# Fitting a minibinder to prophage protein gp36

This site poses a problem of mixed chemistry. Across its helices and loops, greasy side chains that favor burial lie among charged ones that need water or a polar partner, and a binder has to accommodate both. The target is Mu-like prophage protein gp36 from Gammaproteobacteria, possibly a single domain of it, and the binder is a helical miniprotein of 79 residues. Every structure and every effect on binding here is computed, and none is measured.

Target sequence: MTYCTPQELIAHANRARLIGQLAGSDYAPLPAADDVQQYFTQGIVAPGYEQALSDLKARVEQAISLAAGDIDGYLTLLPDMRFPVETLKTACMDMALYRLFDVLDDKSVVKQLNDARHAFFNRLITGAAAKRQEAAYGSAQTDGPAAYWTDDRLQGY

Starting binder: SKREKAIRFLERMLEEAGLSEEQINEVVSLLEKLDDVDDVKYDIVDDPIFSDDQKQIAIVALLFFAFFLEQGEEEDEDQ

Modelled complex:
């Protein structure tokens, strides 16, 4: 399952001013951020950038597919939890952006956001396991974020 | 309101994580200034008031804030 489109991912990157930091390949530099956005939103191919934009599209599609696979893996461990569409969409966009910046340094904003998304899912998984044990004692409840925040110790020492 | 409750919960999450009142006020101020929670995350990453560990904690707290708002009124409620 995919949770976002290439158009949505590029719009997400544009709001964060990250499009200009997308590297083209060694063979084909990318055009300006507006031209990248027009390609994904309008299909307009800036002259001279056909190969660079085609290559970027393939990378975007792969990044989305791989991020969606990671999310699908997490959801397998959370079968009883319902997720708003926007939650899964924005998670996919953050995680896919990280895959697009494959050769980033250690201070990358996209790496920090990706790691936060993984931490989010891992906290949910840990909290869901704790709730299953509480349900065995007849105290199960529908919860908000508090159930997953205040008992981080259950995940590990 | 539901948003006000979620902001109070966000403040509590950040406080329990050890962030200072100045840092918590910065997160809330950014959230009130910006239309989109995702934009707040990007501003947090660039904000020098936070250590690297505090940025991660703040971002995760914002993700739970957004999840809570999007979840609707699923918390236990006397109607």
């Amino acid at each position: 399952m995919t949770y976002c489109t290439p158009q949505e991912l590029i719009a997400h990157a544009n709001r964060a001013r990250l499009i200009g930091q997308l590297a083209g390949s060694d063979y084909a530099p990318l055009p300006a951020a507006d031209d990248v956005q027009q390609y994904f939103t309008q299909g307009i191919v800036a002259p001279g950038y056909e190969q660079a934009l085609s290559d970027l599209k393939a990378r975007v599609e792969q990044a989305i597919s791989l991020a969606a696979g990671d999310i699908d893996g997490y959801l397998t461990l959370l079968p009883d939890m319902r997720f708003p569409v926007e939650t899964l969409k924005t998670a996919c966009m953050d995680m896919a952006l990280y895959r697009l910046f494959d050769v980033l340094d250690d201070k990358s904003v996209v790496k920090q956001l990706n790691d936060a998304r993984h931490a989010f899912f891992n906290r949910l998984i840990t909290g869901a396991a704790a709730k299953r044990q509480e349900a065995a004692y007849g105290s199960a409840q529908t919860d908000g974020p508090a159930a997953y925040w205040t008992d981080d110790r259950l995940q590990g020492y | 309101s539901k948003r006000e409750k979620a902001i109070r919960f966000l403040e509590r999450m950040l406080e329990e994580a050890g962030l200072s009142e100045e840092q918590i006020n910065e997160v809330v101020s950014l959230l009130e200034k910006l239309d989109d929670v995702d934009d707040v995350k990007y501003d947090i990453v660039d904000d020098p008031i936070f250590s690297d560990d505090q940025k991660q904690i703040a971002i995760v707290a914002l993700l739970f804030f957004a999840f809570f708002l999007e979840q609707g009124e699923e918390e236990d409620e006397d109607q």

Each mutant is built on, and compared with, the best design so far, called the incumbent.

## Helix 4 and the target's Pro84 loop

Is D36G/A61G/F67R predicted to reduce binding? Yes, severely, and no reliable pose emerges. The binder gives up Asp36's salt bridge to target Arg15, Ala61's contact with target Trp149, and Phe67's packing against target Phe83, Pro84 and Phe120. Arginine probably suits that greasy patch poorly, but either glycine could share the blame. The starting design remains the incumbent.

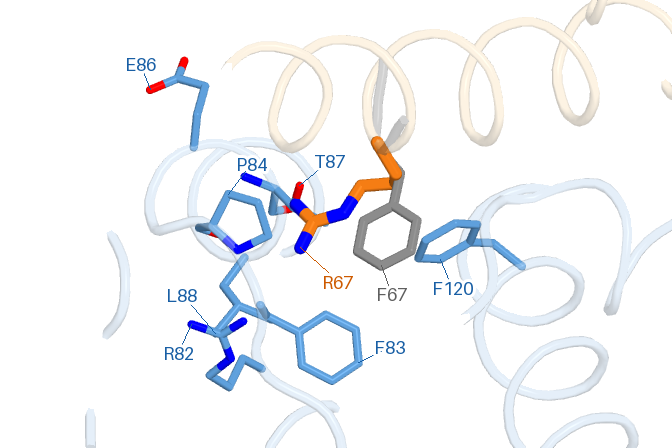
F67R laid onto the earlier pose near target Phe83, Pro84 and Phe120, with the old side chain gray, the new one orange and target residues blue. In every panel, a dashed line is a polar contact in that particular model; only those that persist from model to model count as bonds in the text.

For someone weighing an order, is D38W/Y42K/F67Q expected to bind better or worse? Much worse, again without a trustworthy placement. In the incumbent, helix 3 pairs Asp38 with target Arg117 and rests Tyr42 on target His12, Ala16, Val109 and Leu113. The mutant removes that acid and swaps the rings at 42 and 67 for polar chains, so no single cause can be picked out.

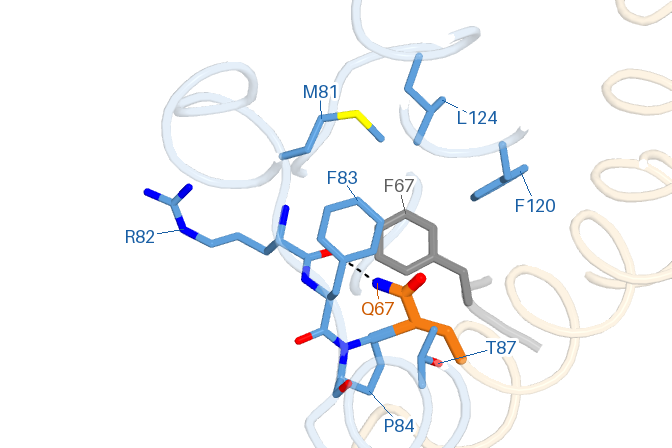
F67Q with target Met81, Phe83, Pro84 and Phe120.

Does Q71L strengthen predicted binding? Yes, it does. The binder's Gln71, on helix 4, only grazes target Arg82 and Pro84, whereas leucine settles against Pro84. Proline's ring offers a hydrocarbon surface, which plausibly suits leucine better than an amide. Leu71 is carried forward.

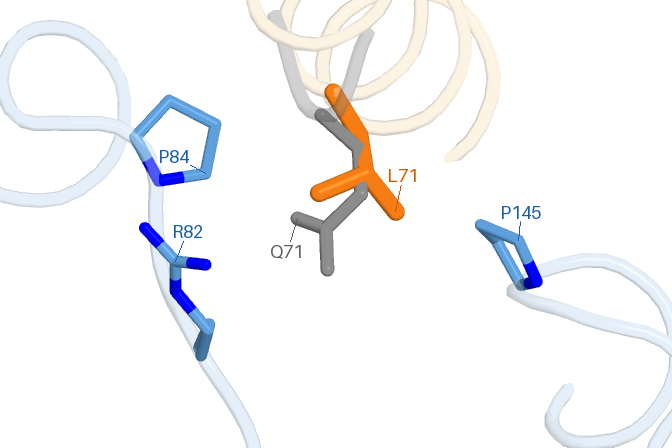
Q71L beside target Arg82, Pro84 and Pro145.

How does F67Y/F68L/E70A affect modelled recognition of the target? Recognition improves, and the mutant becomes the incumbent. The binder's Tyr67 keeps most of the phenylalanine's packing and adds a hydrogen bond to the backbone of target Arg82. Ala70 still touches target Pro84 but gives up the glutamate's hydrogen bond to Thr87 and its contact with the like-charged Glu86. Leu68 lets go of target Pro145. The new hydrogen bond and relief of repulsion may both help, though neither is isolated.

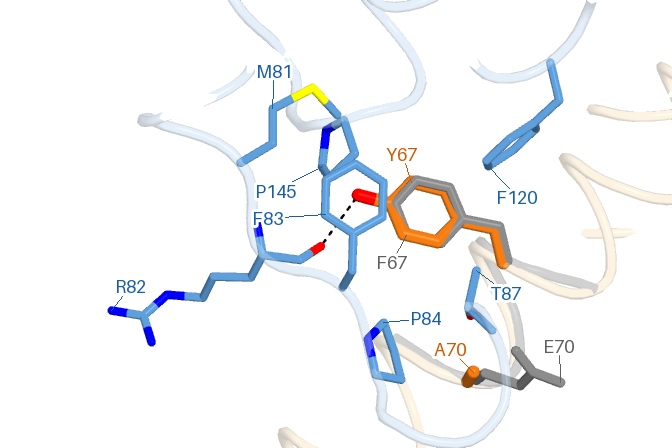
F67Y and E70A with target Arg82, Phe83, Pro84 and Thr87.

Does L63K/A70Q lower the computed affinity? Yes, sharply, leaving the binder's position uncertain. Its Leu63 lies against target Ala116, Arg117 and Phe120, so lysine would bring a positive charge into a partly greasy spot beside an arginine. Glutamine might also crowd target Pro84, where Ala70 sits. Neither edit is kept.

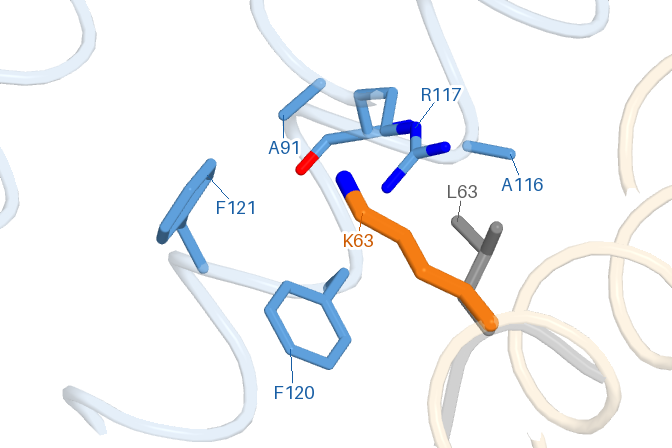
L63K overlaid on the earlier pose, with target Ala116, Arg117 and Phe120.

## Tyr42 and the middle of helix 4

As a candidate for ordering, is Y42F predicted to bind better or worse? Far worse, with no dependable model of the complex. The binder's Tyr42 rests on target Ala16, Val109 and Leu113, contacts that phenylalanine ought to manage too. Its hydroxyl bonds to target His12 in the starting design, but that bond is not evident in this incumbent, so the contacts do not explain so large a loss. Tyr42 stays.

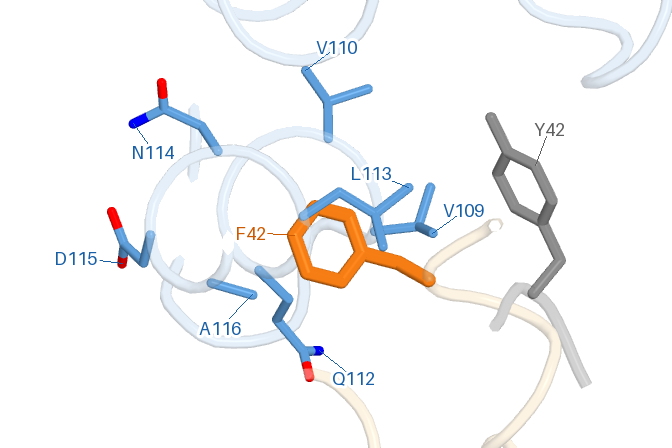
Y42F superimposed on the earlier pose, near target Val109, Gln112 and Leu113.

Is F64S/L71D expected to tighten binding? No, binding becomes much weaker and the mutant finds no convincing fit. The binder's Phe64 nestles among target Phe120, Arg123, Leu124 and Trp149, while Leu71 covers target Arg82 and Pro84. A small alcohol and an acid probably cannot replace that buried surface, though their shares of the loss are unknown.

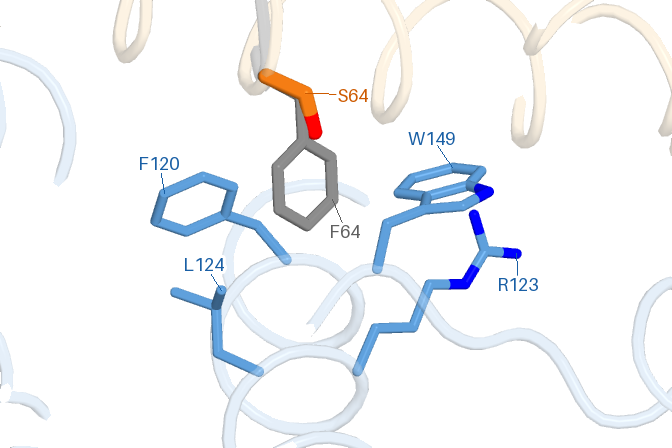
F64S placed on the earlier pose, among target Phe120, Arg123, Leu124 and Trp149.

What does F64E do to predicted recognition? Recognition suffers. The binder's Glu64 forms a salt bridge with target Arg123 and still touches Phe120, but loses Leu124 and Trp149. This edit stands alone, and it suggests that an ion pair does not repay the loss of the ring's nonpolar packing. Phe64 is retained.

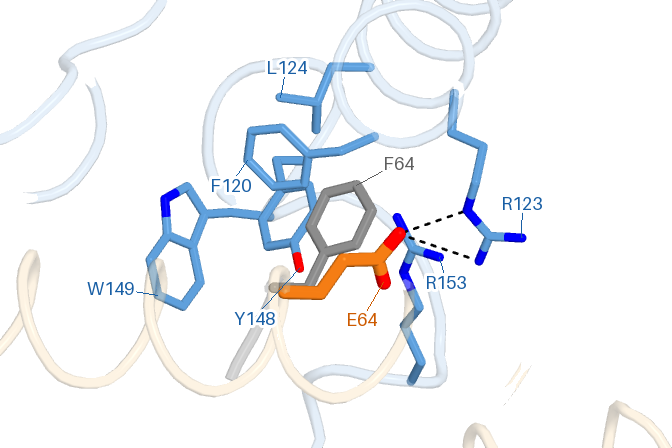
F64E with target Phe120, Arg123, Leu124 and Trp149.

Does I57V/F64W/Y67W weaken modelled binding? Yes, greatly, so the incumbent stands. Binder position 57 makes no lasting contact before or after. Trp64 keeps the old packing and adds a backbone hydrogen bond to target Pro145, which the binder's Trp67 and Leu68 also reach. Trp67 still bonds to the backbone of target Arg82 but leaves Pro84 and Thr87. Neighboring tryptophans may be too bulky here, although the contacts alone hardly account for the drop.

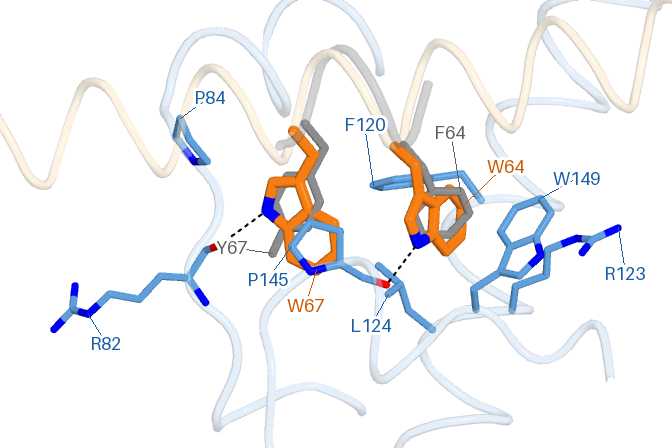
Y67W and F64W with target Arg82, Pro84, Phe120 and Pro145.

Before an order is placed, does L63Y/E74Y look better or worse for predicted binding? Better, and both edits are carried forward. The binder's Tyr63 preserves leucine's packing on target Ala116, Arg117 and Phe120, and its hydroxyl reaches Asp94. At binder position 74, a glutamate touching target Pro84 becomes a tyrosine lying against Arg82. Adding a hydrogen bond without sacrificing packing is a plausible benefit, but either tyrosine could be responsible.

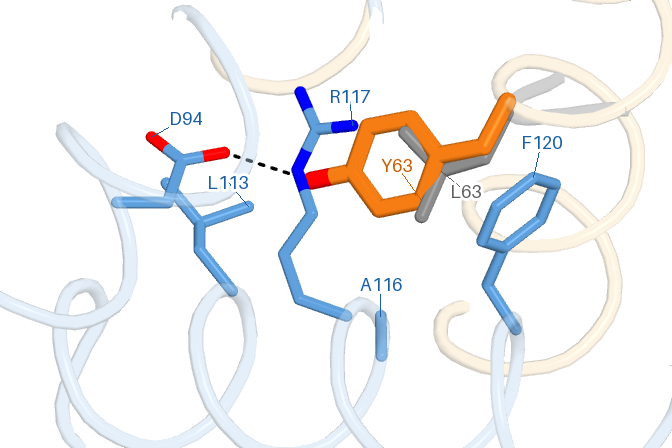
L63Y with target Asp94, Ala116, Arg117 and Phe120.

## Around the target's C-terminal tail

Does V45A/L68Y/Y74E raise the computed affinity? No, it stays about the same, and the incumbent is unchanged. The binder's Ala45 touches target Val109 as valine does. Tyr68 keeps target Leu154, leaves Tyr157, and hydrogen-bonds to the backbone of Trp149, Thr150 and Asp151. Glu74 forms a salt bridge with target Arg82, while the binder's Glu73 ends up near the like-charged target Glu86. Gains and costs may cancel, or the new polar contacts may merely replace bonds to water.

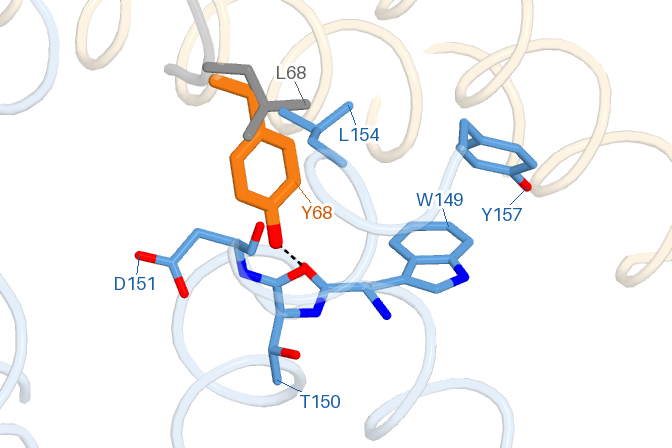
L68Y with target Trp149, Thr150, Asp151 and Leu154.

How is F9Y/L71F/Y74R expected to change recognition? Recognition declines, and the edits are dropped. On binder helix 1, Tyr9 keeps target Arg153 but loses Leu154. Phe71 adds target Phe83 to leucine's contacts, while Arg74 leaves target Arg82, perhaps repelled, and only brushes Tyr157. Elsewhere the binder gains some packing, but its Ile59, Phe64 and Tyr67 lose target Leu113, Arg123 and Thr87 respectively, suggesting a less favorable seating.

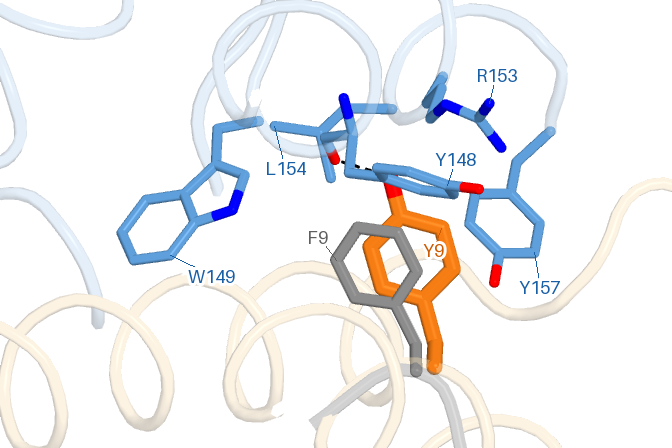
F9Y near target Trp149, Arg153 and Leu154.

Is L68F/L71K predicted to cost binding strength? Yes, it is, and both leucines stay. The binder's Phe68 holds target Leu154 but not Tyr157. Lys71 still touches target Pro84 and pairs with Asp151, but leaves Arg82. The binder's Tyr67 also switches its hydrogen bond from the Arg82 backbone to Asp151, and its Tyr74 loses Arg82. The mutant seems to trade its hold on that loop for less useful contacts with the tail.

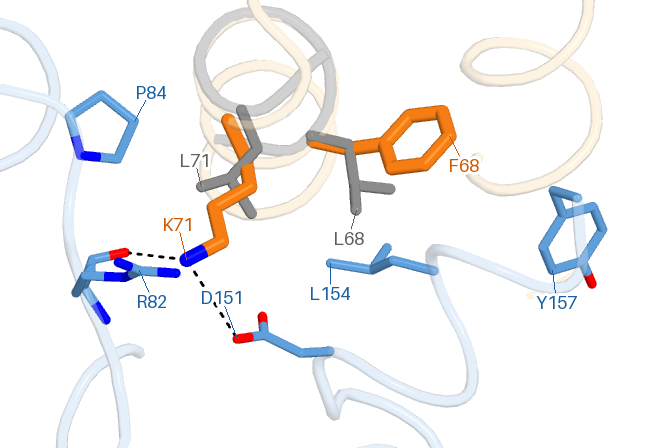
L71K and L68F with target Arg82, Pro84, Asp151 and Leu154.

If the choice is whether to order V60T, is its modelled binding better or worse? Worse, so valine stays. The binder's Val60, on helix 4, sits against target Ala116 and Trp149, whereas threonine touches Ala119 instead. The two side chains are nearly the same shape, so the likely cost is a hydroxyl where a methyl fitted a nonpolar surface.

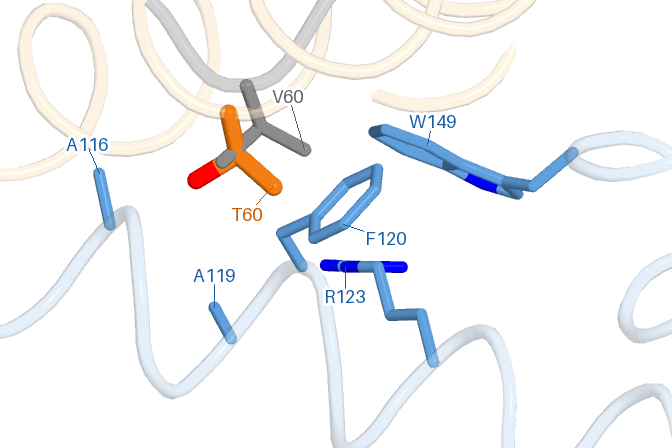
V60T with target Ala116, Ala119 and Trp149.

## Helices 1 and 3 and their neighbors

Is M13D/A17K/V45A expected to strengthen binding? Yes, and all three edits join the incumbent. On binder helix 1, Asp13 exchanges methionine's packing on target Trp149 for a salt bridge with Arg123. Lys17 comes near that same arginine, an unpromising pairing where alanine had no regular contact. Ala45, on helix 3, keeps target Val109. The salt bridge is the likeliest contributor, but it is not tested alone.

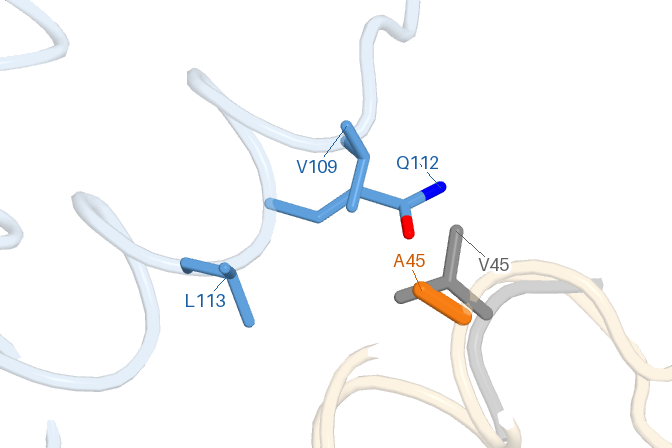
V45A beside target Val109, Gln112 and Leu113.

What becomes of computed recognition with F9A/Y42F? It worsens, and neither edit is kept. The binder's Ala9 touches target Trp149 in place of Leu154. Phe42 keeps its nonpolar partners and adds packing on target His12 and Arg15, but cannot make tyrosine's hydrogen bond to His12. Even a new salt bridge from binder Asp36 to target Arg15 does not compensate. Both mutants containing Y42F point to a useful hydroxyl, though F9A may contribute here.

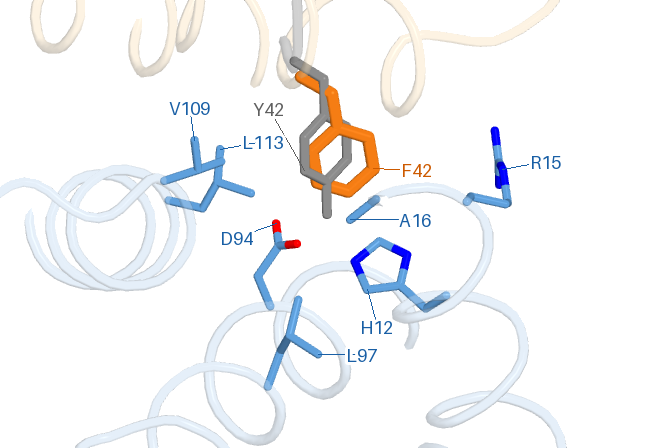
Y42F with target His12, Arg15, Val109 and Leu113.

Does K41Q/A45E/Q56Y reduce predicted binding? Yes, and the incumbent holds. The binder's Gln41 keeps target Leu113 and removes a like-charge pairing with Arg117, but forfeits the salt bridge to Asp94. Glu45 puts an acid against the greasy target Val109. Tyr56 packs on target Asp115 and Ala116, improving on glutamine's glancing contact, while binder Ile59 loses Ala116. The missing salt bridge and the poorly matched acid are both reasonable suspects.

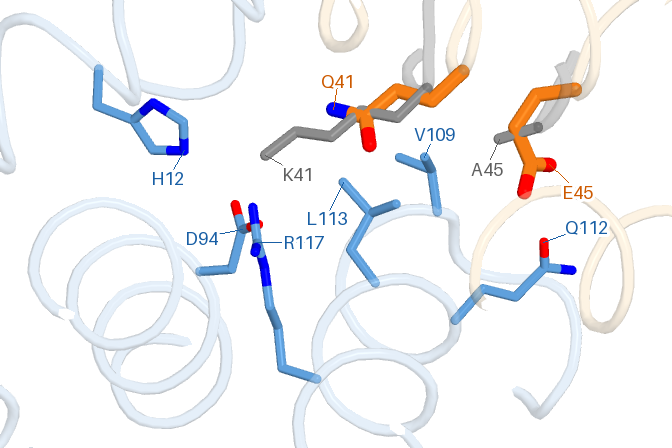
K41Q and A45E with target Asp94, Val109, Leu113 and Arg117.

With an order in mind, is K17H/V60M/L68V modelled as a better or worse binder? Worse, so it is set aside. The binder's His17 only skims target Arg123, presumably easing repulsion. Met60 leaves target Ala116 for Ala119, Phe120 and Arg123, and Val68 gives up leucine's packing on target Arg153 and Leu154. New salt bridges from binder Asp36 and Asp39 to target Arg15 do not rescue it. Both replacements of Val60 lose Ala116, hinting that this fit matters, though the shorter residue at 68 may also hurt.

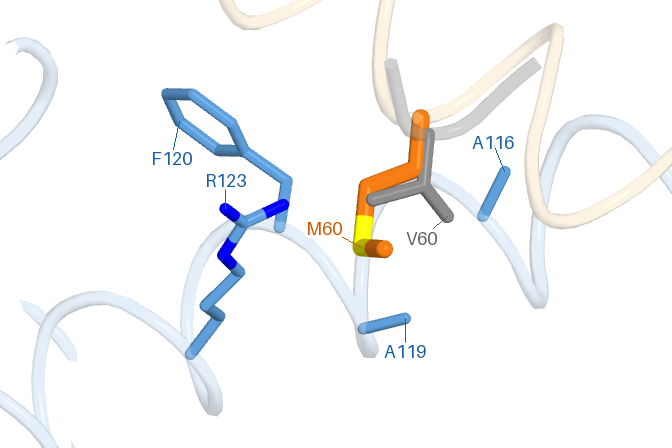
V60M with target Ala116, Ala119, Phe120 and Arg123.

## The whole interface

The best design carries M13D/A17K/V45A/L63Y/F67Y/F68L/E70A/Q71L/E74Y. It is predicted to bind far better than the starting design, with a confidently modelled interface.

Final binder: SKREKAIRFLERDLEEKGLSEEQINEVVSLLEKLDDVDDVKYDIADDPIFSDDQKQIAIVALYFFAYLLALGEYEDEDQ

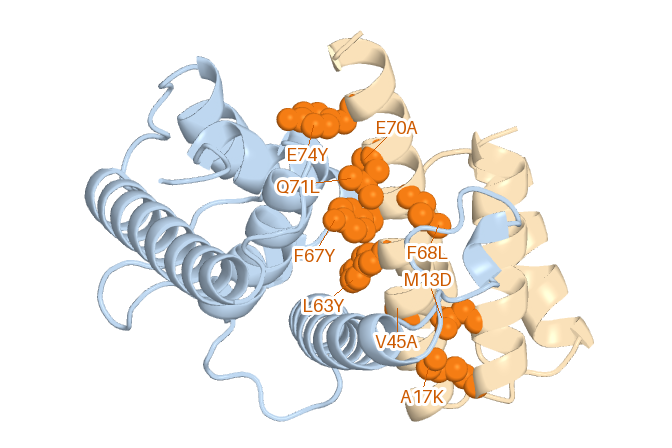
The final complex, with the target pale blue, the binder pale orange and side chains that differ from the start shown as orange spheres.

What does this target want from a binder? The predictions favor a largely nonpolar face on binder helix 4: valine at 60 against target Ala116, phenylalanine at 64 against Phe120 and Leu124, and leucine at 71 against Pro84. Single edits support each of these, and Tyr42 on helix 3 as well. From combined edits, the predictions also favor tyrosines at binder positions 63 and 67, which pack while bonding to target Asp94 and the Arg82 backbone, with alanine at 70 and leucine at 68.

Around that core, the favored design pairs binder Lys41 with target Asp94 and binder Asp13 with target Arg123. The predictions argue against removing Tyr42's hydroxyl, putting a polar group at 60, placing charged or small polar side chains at 63, 64 or 67, and using tryptophan at both 64 and 67. Salt bridges appear to suit this site best when they leave its central packing intact.